Nanobody substitutions against a bacterial UPF0102 protein

The target is the bacterial UPF0102 protein A2Z18_04370, or possibly one domain of it: MAAASELGKRGYRIIGSNYRCRSGEIDLIARDGDTLVFVEVRCKRTADYGTPAESITQAKQQKLAATAQHYLIEHGLEDVDCRFDVAEVSPANGGLAVHVIRDAFSV

The starting nanobody, numbered sequentially along its chain, is: QVQLQESGGGLVQAGGSLRLSCAASGRTSGILNMAWFRQTPGKEREFVAAIAMRVKIPLYADSVKGRLTISRGNAKNTVSLQMNVLKPDDTAVYYCAATTTYSFGNFDYWGQGTQVTVSS

A model of the two together, with the target as the first chain:
Amino acid sequence: MAAASELGKRGYRIIGSNYRCRSGEIDLIARDGDTLVFVEVRCKRTADYGTPAESITQAKQQKLAATAQHYLIEHGLEDVDCRFDVAEVSPANGGLAVHVIRDAFSV
Amino acid sequence: QVQLQESGGGLVQAGGSLRLSCAASGRTSGILNMAWFRQTPGKEREFVAAIAMRVKIPLYADSVKGRLTISRGNAKNTVSLQMNVLKPDDTAVYYCAATTTYSFGNFDYWGQGTQVTVSS
């Protein structure tokens, strides 16, 4: 919820949530201009506040990539630019802070 | 059937670079993932990198992250492996692999391999 709201403020257009298939699941799917963005939402504990963003495991990355390909095939999408972003939600004074890491799985 | 042909292997000095290529031919329309593996004599075949072909998202073994780059080539069903800052430990036969499934753990088709030798 907080992540979707923050992405909206940043100009993402949310087009899906909680997509699931045999290969895995994706928390949010959005458009950022012409780019189809798959978003992993994760919570960061207060003790982790201020530390570098933790990398997503290789196993999780594999599942996300497989699930994204399943999404493209299911929706008949071809030649679509794609990206994976991470939305980190953490405690902050008086509420939640959301930090968006763009293109988190590319080299 | 899918046939895979690797190219670009050879001898290079430590610190140098090589670019490997793999082209798929035959019934290629169903390919979802392509990958590079490597093998040294006496050891099991080791995963190096993979790419989900439709989303163009790469995956890397921890041991090569930051030095090796997999990408989809300009030609259909072609992948490349750019290898930078090569070390003697990178010496191996490099194999291209492909699958028509969503899996990154099982690959149905394999190339013949190309030798990469890194001299110290």

Every structure and effect here is computed rather than measured, with outcomes drawn from comparing predicted interfaces.

Given A52V+Y102R, the model expects far weaker binding than for the starting design, our first reference. There, A52 in CDR2 rests against target Q69, while Y102 in CDR3 lies across target Q69, H70 and I73. The variant has no reliable pose. Valine may crowd Q69, or a charged arginine may suit this helical surface poorly.

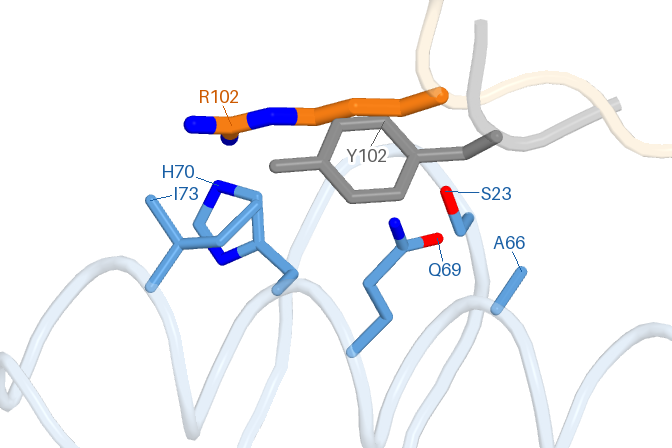
Y102R near target Q69, H70 and I73, with the old side chain gray, the new one orange and target residues blue. Only one of the repeated predictions is pictured each time, with dashes for its possible hydrogen bonds; the text follows the consensus of the predictions, so the two can differ.

Following L59F+Y102H, the target is predicted to be bound better than by the reference. In CDR2, L59 touches target Q61 and Q62, and the larger phenylalanine also reaches Q58 and A65. The compact H102 keeps target H70, trading Q69 and I73 for A66. Some packing by binder A52, V55 and F104 is lost, but either new ring may fit the helix well enough to compensate. This becomes the reference.

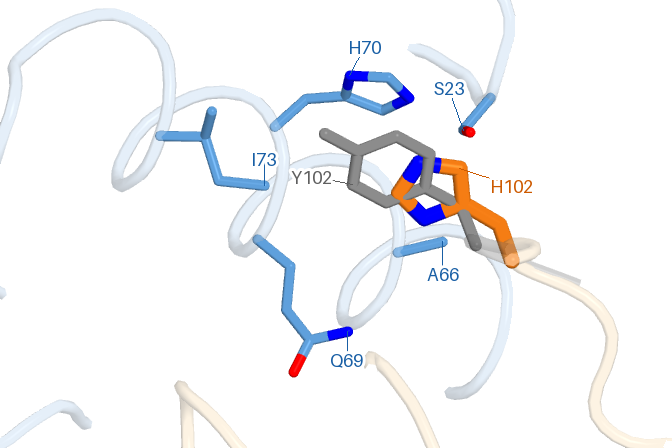
Y102H beside target A66, Q69, H70 and I73.

For F59Y+H102Y+F104Y, the forecast is a large drop in binding. Y59 keeps only target Q62 from the patch that phenylalanine covered. Y102 reaches target I73 instead of A66, and Y104 in CDR3 still lies against target Q62. A hydroxyl is costly to bury without a partner, which could explain the retreat at 59, though the other tyrosines may share the blame.

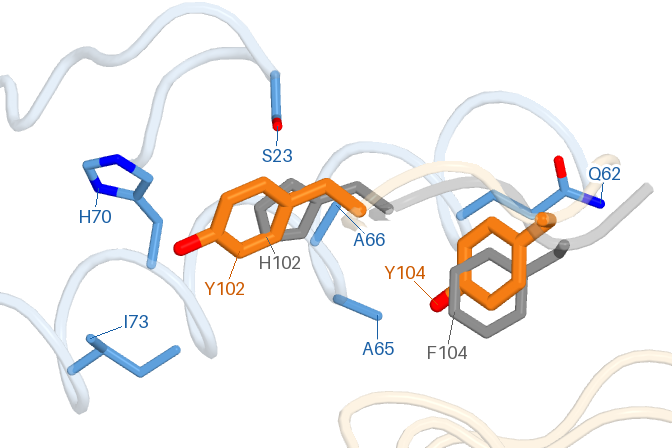
H102Y+F104Y with target Q62, A65, A66, H70 and I73.

With S29D+T100D, the model expects essentially unaltered binding, so the reference stays. Neither position 29 in CDR1 nor 100 in CDR3 makes lasting contact with the target, before or after. The added negative charges presumably face water.

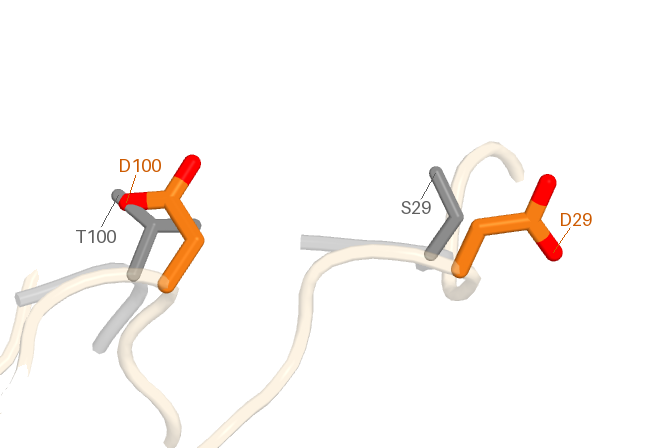
S29D+T100D, with no target residue close enough to draw.

After P58K+F59L+T100D, the target should be bound better than by the reference, according to the model. P58 in CDR2 has no stable contact, whereas lysine grazes target S106 and V107. The restored L59 keeps target Q61, Q62 and A65 and swaps Q58 for F105, while D100 stays clear.

The pose also shifts. Binder M53 and R54 lose their backbone hydrogen bonds to target Q69, but R54 gains a salt bridge to target E78, V55 regains target L72, and framework F47 meets target Q58. Removing a rigid proline may let the loop settle differently, although no substitution is tested alone. All three carry forward into the new reference.

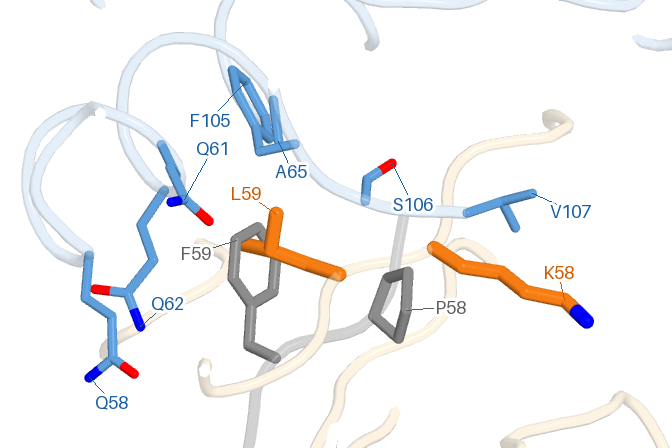
F59L+P58K among target Q58, Q61, Q62, A65, F105, S106 and V107.

A52P+R54I brings a predicted weakening of binding. Proline sits more closely against target Q69 than alanine does. Isoleucine still touches target E78, but it cannot form arginine's salt bridge and no longer reaches I73. Binder K56 also loses its hydrogen bond to the backbone of target D79. The lost polar contacts with this acidic loop plausibly outweigh the new packing.

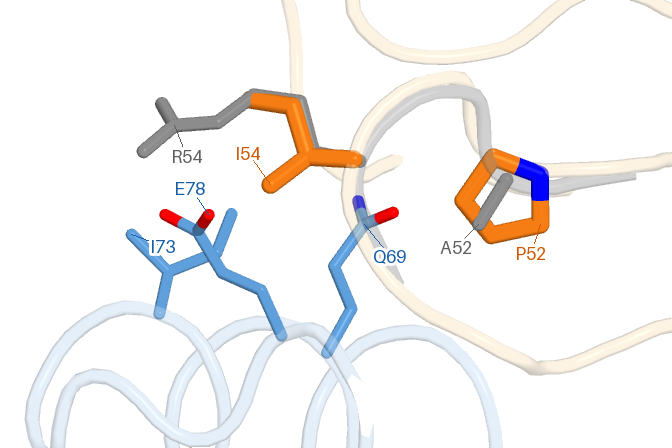
R54I+A52P near target Q69, I73 and E78.

Given R54K+K56L+F104L, the model expects sharply diminished binding. K54 keeps the positive charge yet only brushes target E78, suggesting that arginine's reach matters. L56 lies along target D79, V80 and D81 without lysine's hydrogen bond to D79 or salt bridge to D81. F104 spans target Q62, A65, A66 and Q69, of which leucine retains just A65. Any of these losses could contribute.

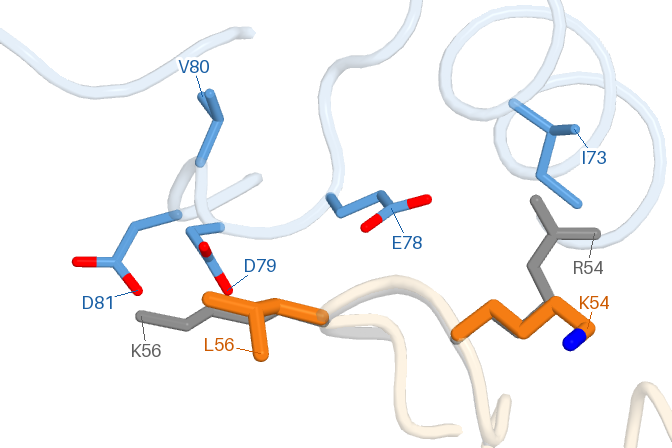
K56L+R54K beside target I73, E78, D79, V80 and D81.

Following V55F+K56V+H102L, the target is predicted to be bound far worse than by the reference. V55 in CDR2 nestles against target Q69, L72 and E78, and phenylalanine adds I73 and L77, while binder R54 loses I73. V56 gives up the polar links to target D79 and D81, and L102 cannot make histidine's hydrogen bond to target Q69. Extra hydrophobic contact seems a poor replacement for these interactions.

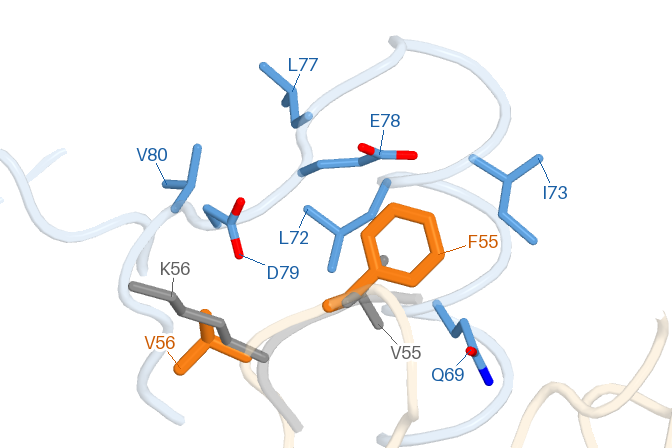
V55F+K56V with target Q69, L72, I73, L77, E78, D79 and V80.

The computed consequence of R54K+V55K+F104Q is much poorer binding. No dependable pose emerges, so only the old contacts can guide us. Lysine at 55 would bring a charge up against target L72, glutamine would remove the ring covering target A65 and A66, and the arginine that pairs with target E78 is shortened.

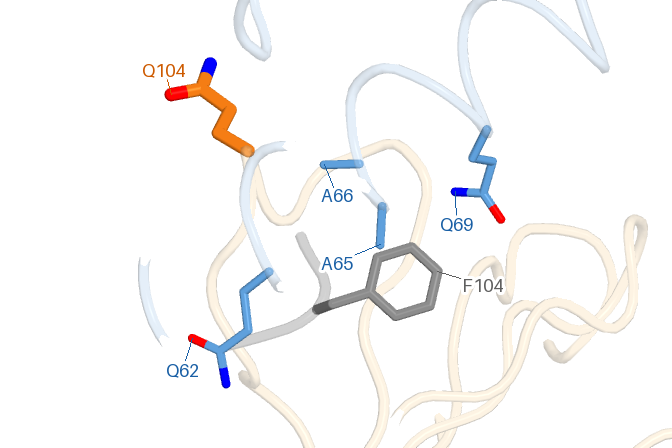
F104Q, with the variant laid onto the earlier design's pose, near target Q62, A65, A66 and Q69.

With N33L+R54T+H102L, the model expects binding to fall steeply, and it cannot place the nanobody with confidence. N33 in CDR1 and H102 both hydrogen-bond to target Q69 in the reference, which leucine side chains cannot do. Threonine at 54 also forfeits the salt bridge to target E78. The combined loss of polar anchors is a likely cause.

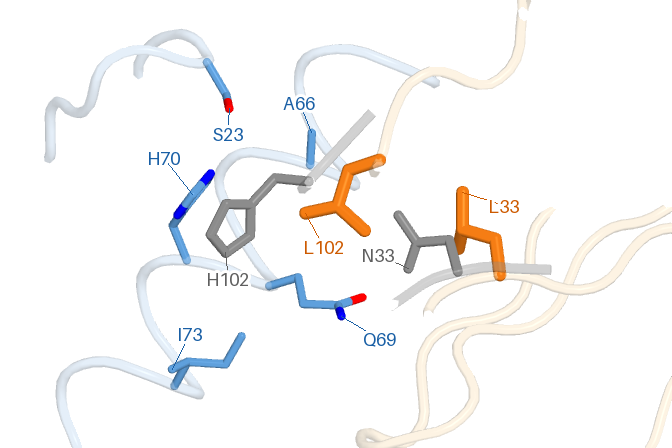
H102L+N33L around target A66, Q69, H70 and I73.

After V55I+S103E, the target is predicted to be bound less well than by the reference. Isoleucine touches the same target Q69, L72 and E78 as valine, and position 103 in CDR3 stays off the target. Binder I57 slips away from target Q69, but the contacts otherwise do little to explain the decline.

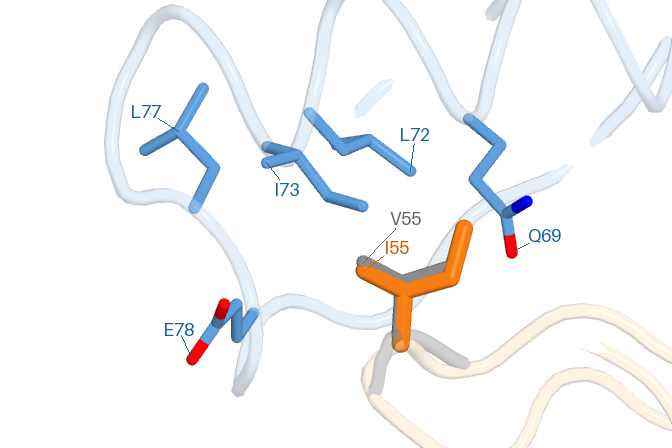
V55I beside target Q69, L72, I73, L77 and E78.

For L32F+I57K+F104W, the prediction is much weaker binding, with no trustworthy pose. In the reference, I57 in CDR2 occupies a largely hydrophobic patch formed by target A68, Q69, L72 and F84, where a charge would probably be unwelcome. Larger side chains at 104, on the helix, and at 32 in CDR1, which skims target Q69 and I73, might add crowding.

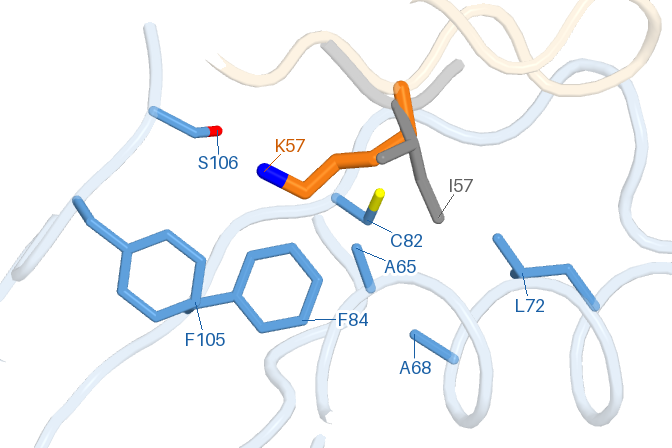
I57K, with the variant laid onto the earlier design's pose, near target A68, L72, C82 and F84.

Given I57N+H102I, the model expects greatly reduced binding and again finds no convincing placement. Asparagine would set a polar amide against target L72 and F84, while isoleucine at 102 removes the side-chain hydrogen bond to target Q69. Each position appears to receive the chemistry that suits the other.

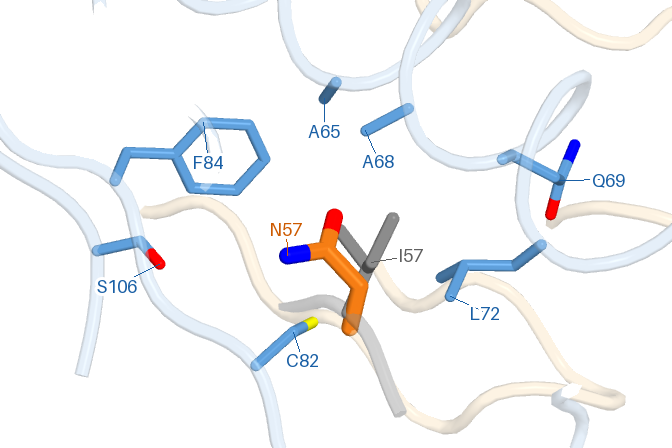
I57N, with the variant laid onto the earlier design's pose, near target A68, Q69, L72 and F84.

Following K56G+L59Y, the target is predicted to be held far more weakly than by the reference. Glycine abandons lysine's contacts with target D79 and D81 and may loosen the loop. Y59 gains a hydrogen bond to the backbone of target Q61 but loses A65 and F105. Both variants with tyrosine here fare badly, though each has other substitutions.

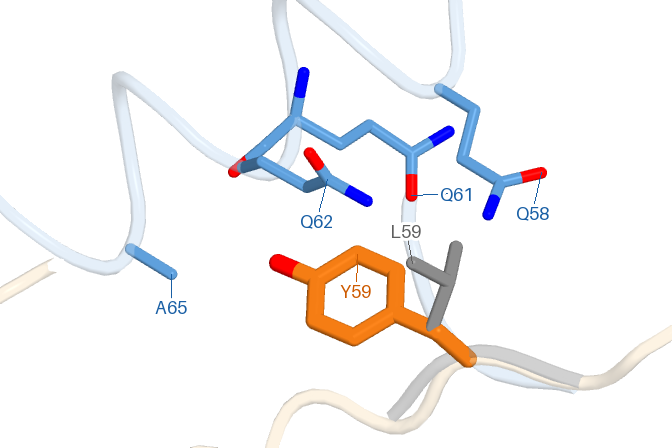
L59Y, with the old binder laid onto the new pose, near target Q58, Q61, Q62 and A65.

I57L+T101F+F104T comes with a large predicted loss of binding. L57 keeps isoleucine's partners and adds target V107. In CDR3, T101 only skims target Q69, and phenylalanine there finds no lasting contact. T104 leaves the helix patch and merely grazes target R22. The pose shifts and binder R54 loses its salt bridge to target E78, perhaps because the ring at 104 helps hold the nanobody in position.

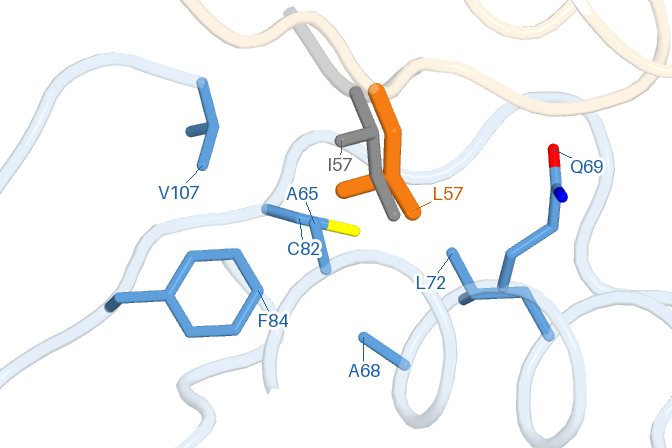
I57L among target A68, Q69, L72, C82, F84 and V107.

With A52I+I57M+L59I, the model expects far poorer binding and offers no reliable pose. The residues they replace lie near target Q69, F84 and A65, respectively. All three positions stay hydrophobic, so the trouble may be shape: isoleucine branches close to the backbone, and methionine is longer and more flexible.

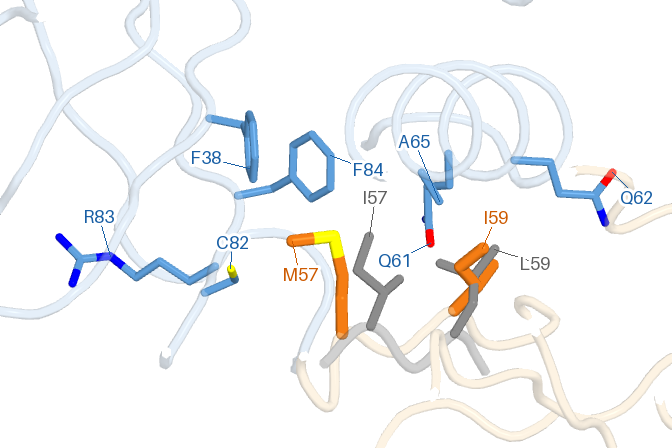
I57M+L59I near target Q61, Q62, A65, C82 and F84.

After L32I+F104L, the target is predicted to be bound worse than by the reference. Position 32 remains marginal, just brushing target Q69. L104 keeps target A65 and A66 but misses Q62 and Q69. Binder N33 loses its hydrogen bond to target Q69, although the backbone of H102 gains one. Leucine probably covers too little of the helix to stand in for phenylalanine.

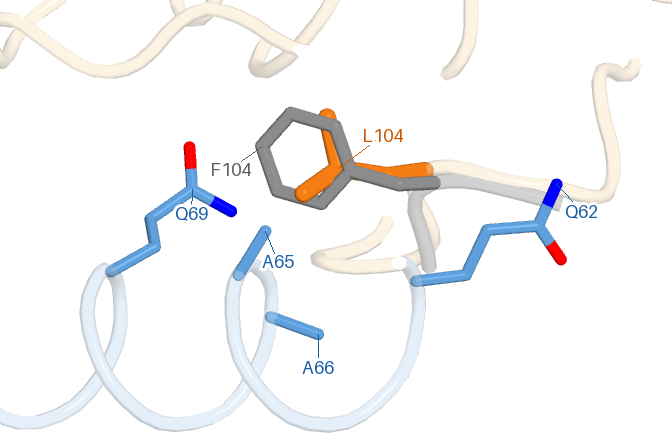
F104L against target Q62, A65, A66 and Q69.

For T101S+G105V, predicted binding holds about level, and the reference is kept. Serine skims target Q69 as threonine does, and valine at 105 in CDR3 leans on target Q62, which glycine hardly reaches. Binder H102 gains packing against target Q69 as F104 loses it. These edge positions seem to tolerate modest changes.

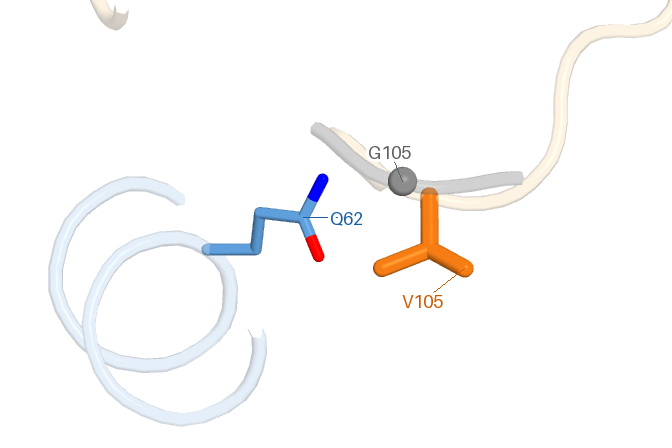
G105V next to target Q62.

Given V55T+F104K, the model expects severely diminished binding, with no credible pose. Threonine matches valine's shape but would bring a hydroxyl toward target L72. Lysine would put a charged chain where the ring covers target A65 and A66. Both probably make hydrophobic surfaces harder to bury.

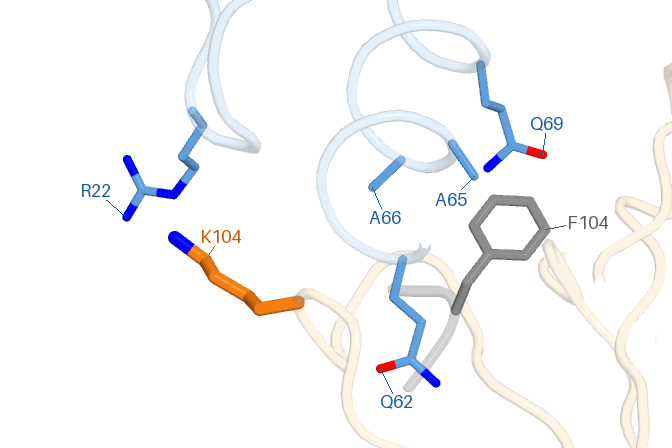
F104K, with the variant laid onto the earlier design's pose, near target R22, Q62, A65, A66 and Q69.

The best design overall comes from round five and differs from the start by P58K+T100D+Y102H. It has a confidently modelled interface and is predicted to bind far better than the starting nanobody: QVQLQESGGGLVQAGGSLRLSCAASGRTSGILNMAWFRQTPGKEREFVAAIAMRVKIKLYADSVKGRLTISRGNAKNTVSLQMNVLKPDDTAVYYCAATDTHSFGNFDYWGQGTQVTVSS

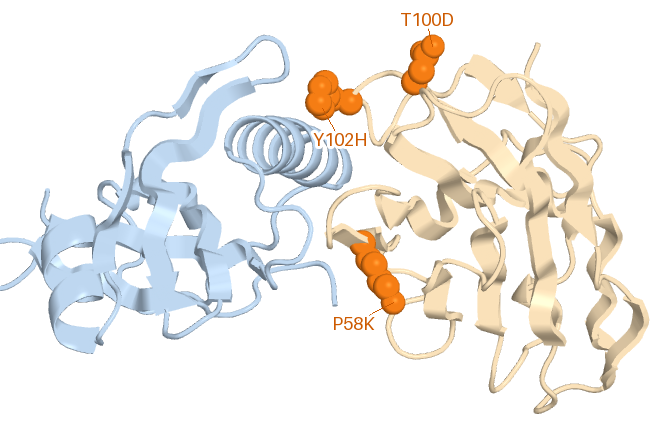
The final complex, with the target pale blue, the binder pale orange and side chains that differ from the start as orange spheres.

Against this target, the predictions favor hydrophobic side chains of the right shape along the helix and its neighboring strand: binder V55 against target L72, I57 against A68, L72 and F84, L59 against Q61, Q62, A65 and F105, and the F104 ring over A65 and A66. They also favor polar partners in specific places, with binder N33 and H102 hydrogen-bonding to target Q69, and R54 and K56 pairing with target E78 and D81.

Since substitutions always come in groups, single-position preferences remain inferences. The predictions lean toward keeping binder A52 small and K58 in place of proline, and leave some freedom at 29, 100, 101 and 105. They argue against polar or charged side chains at 55, 57 and 104, tyrosine at 59, and giving up salt bridges or hydrogen bonds to target Q69 for extra hydrophobic bulk.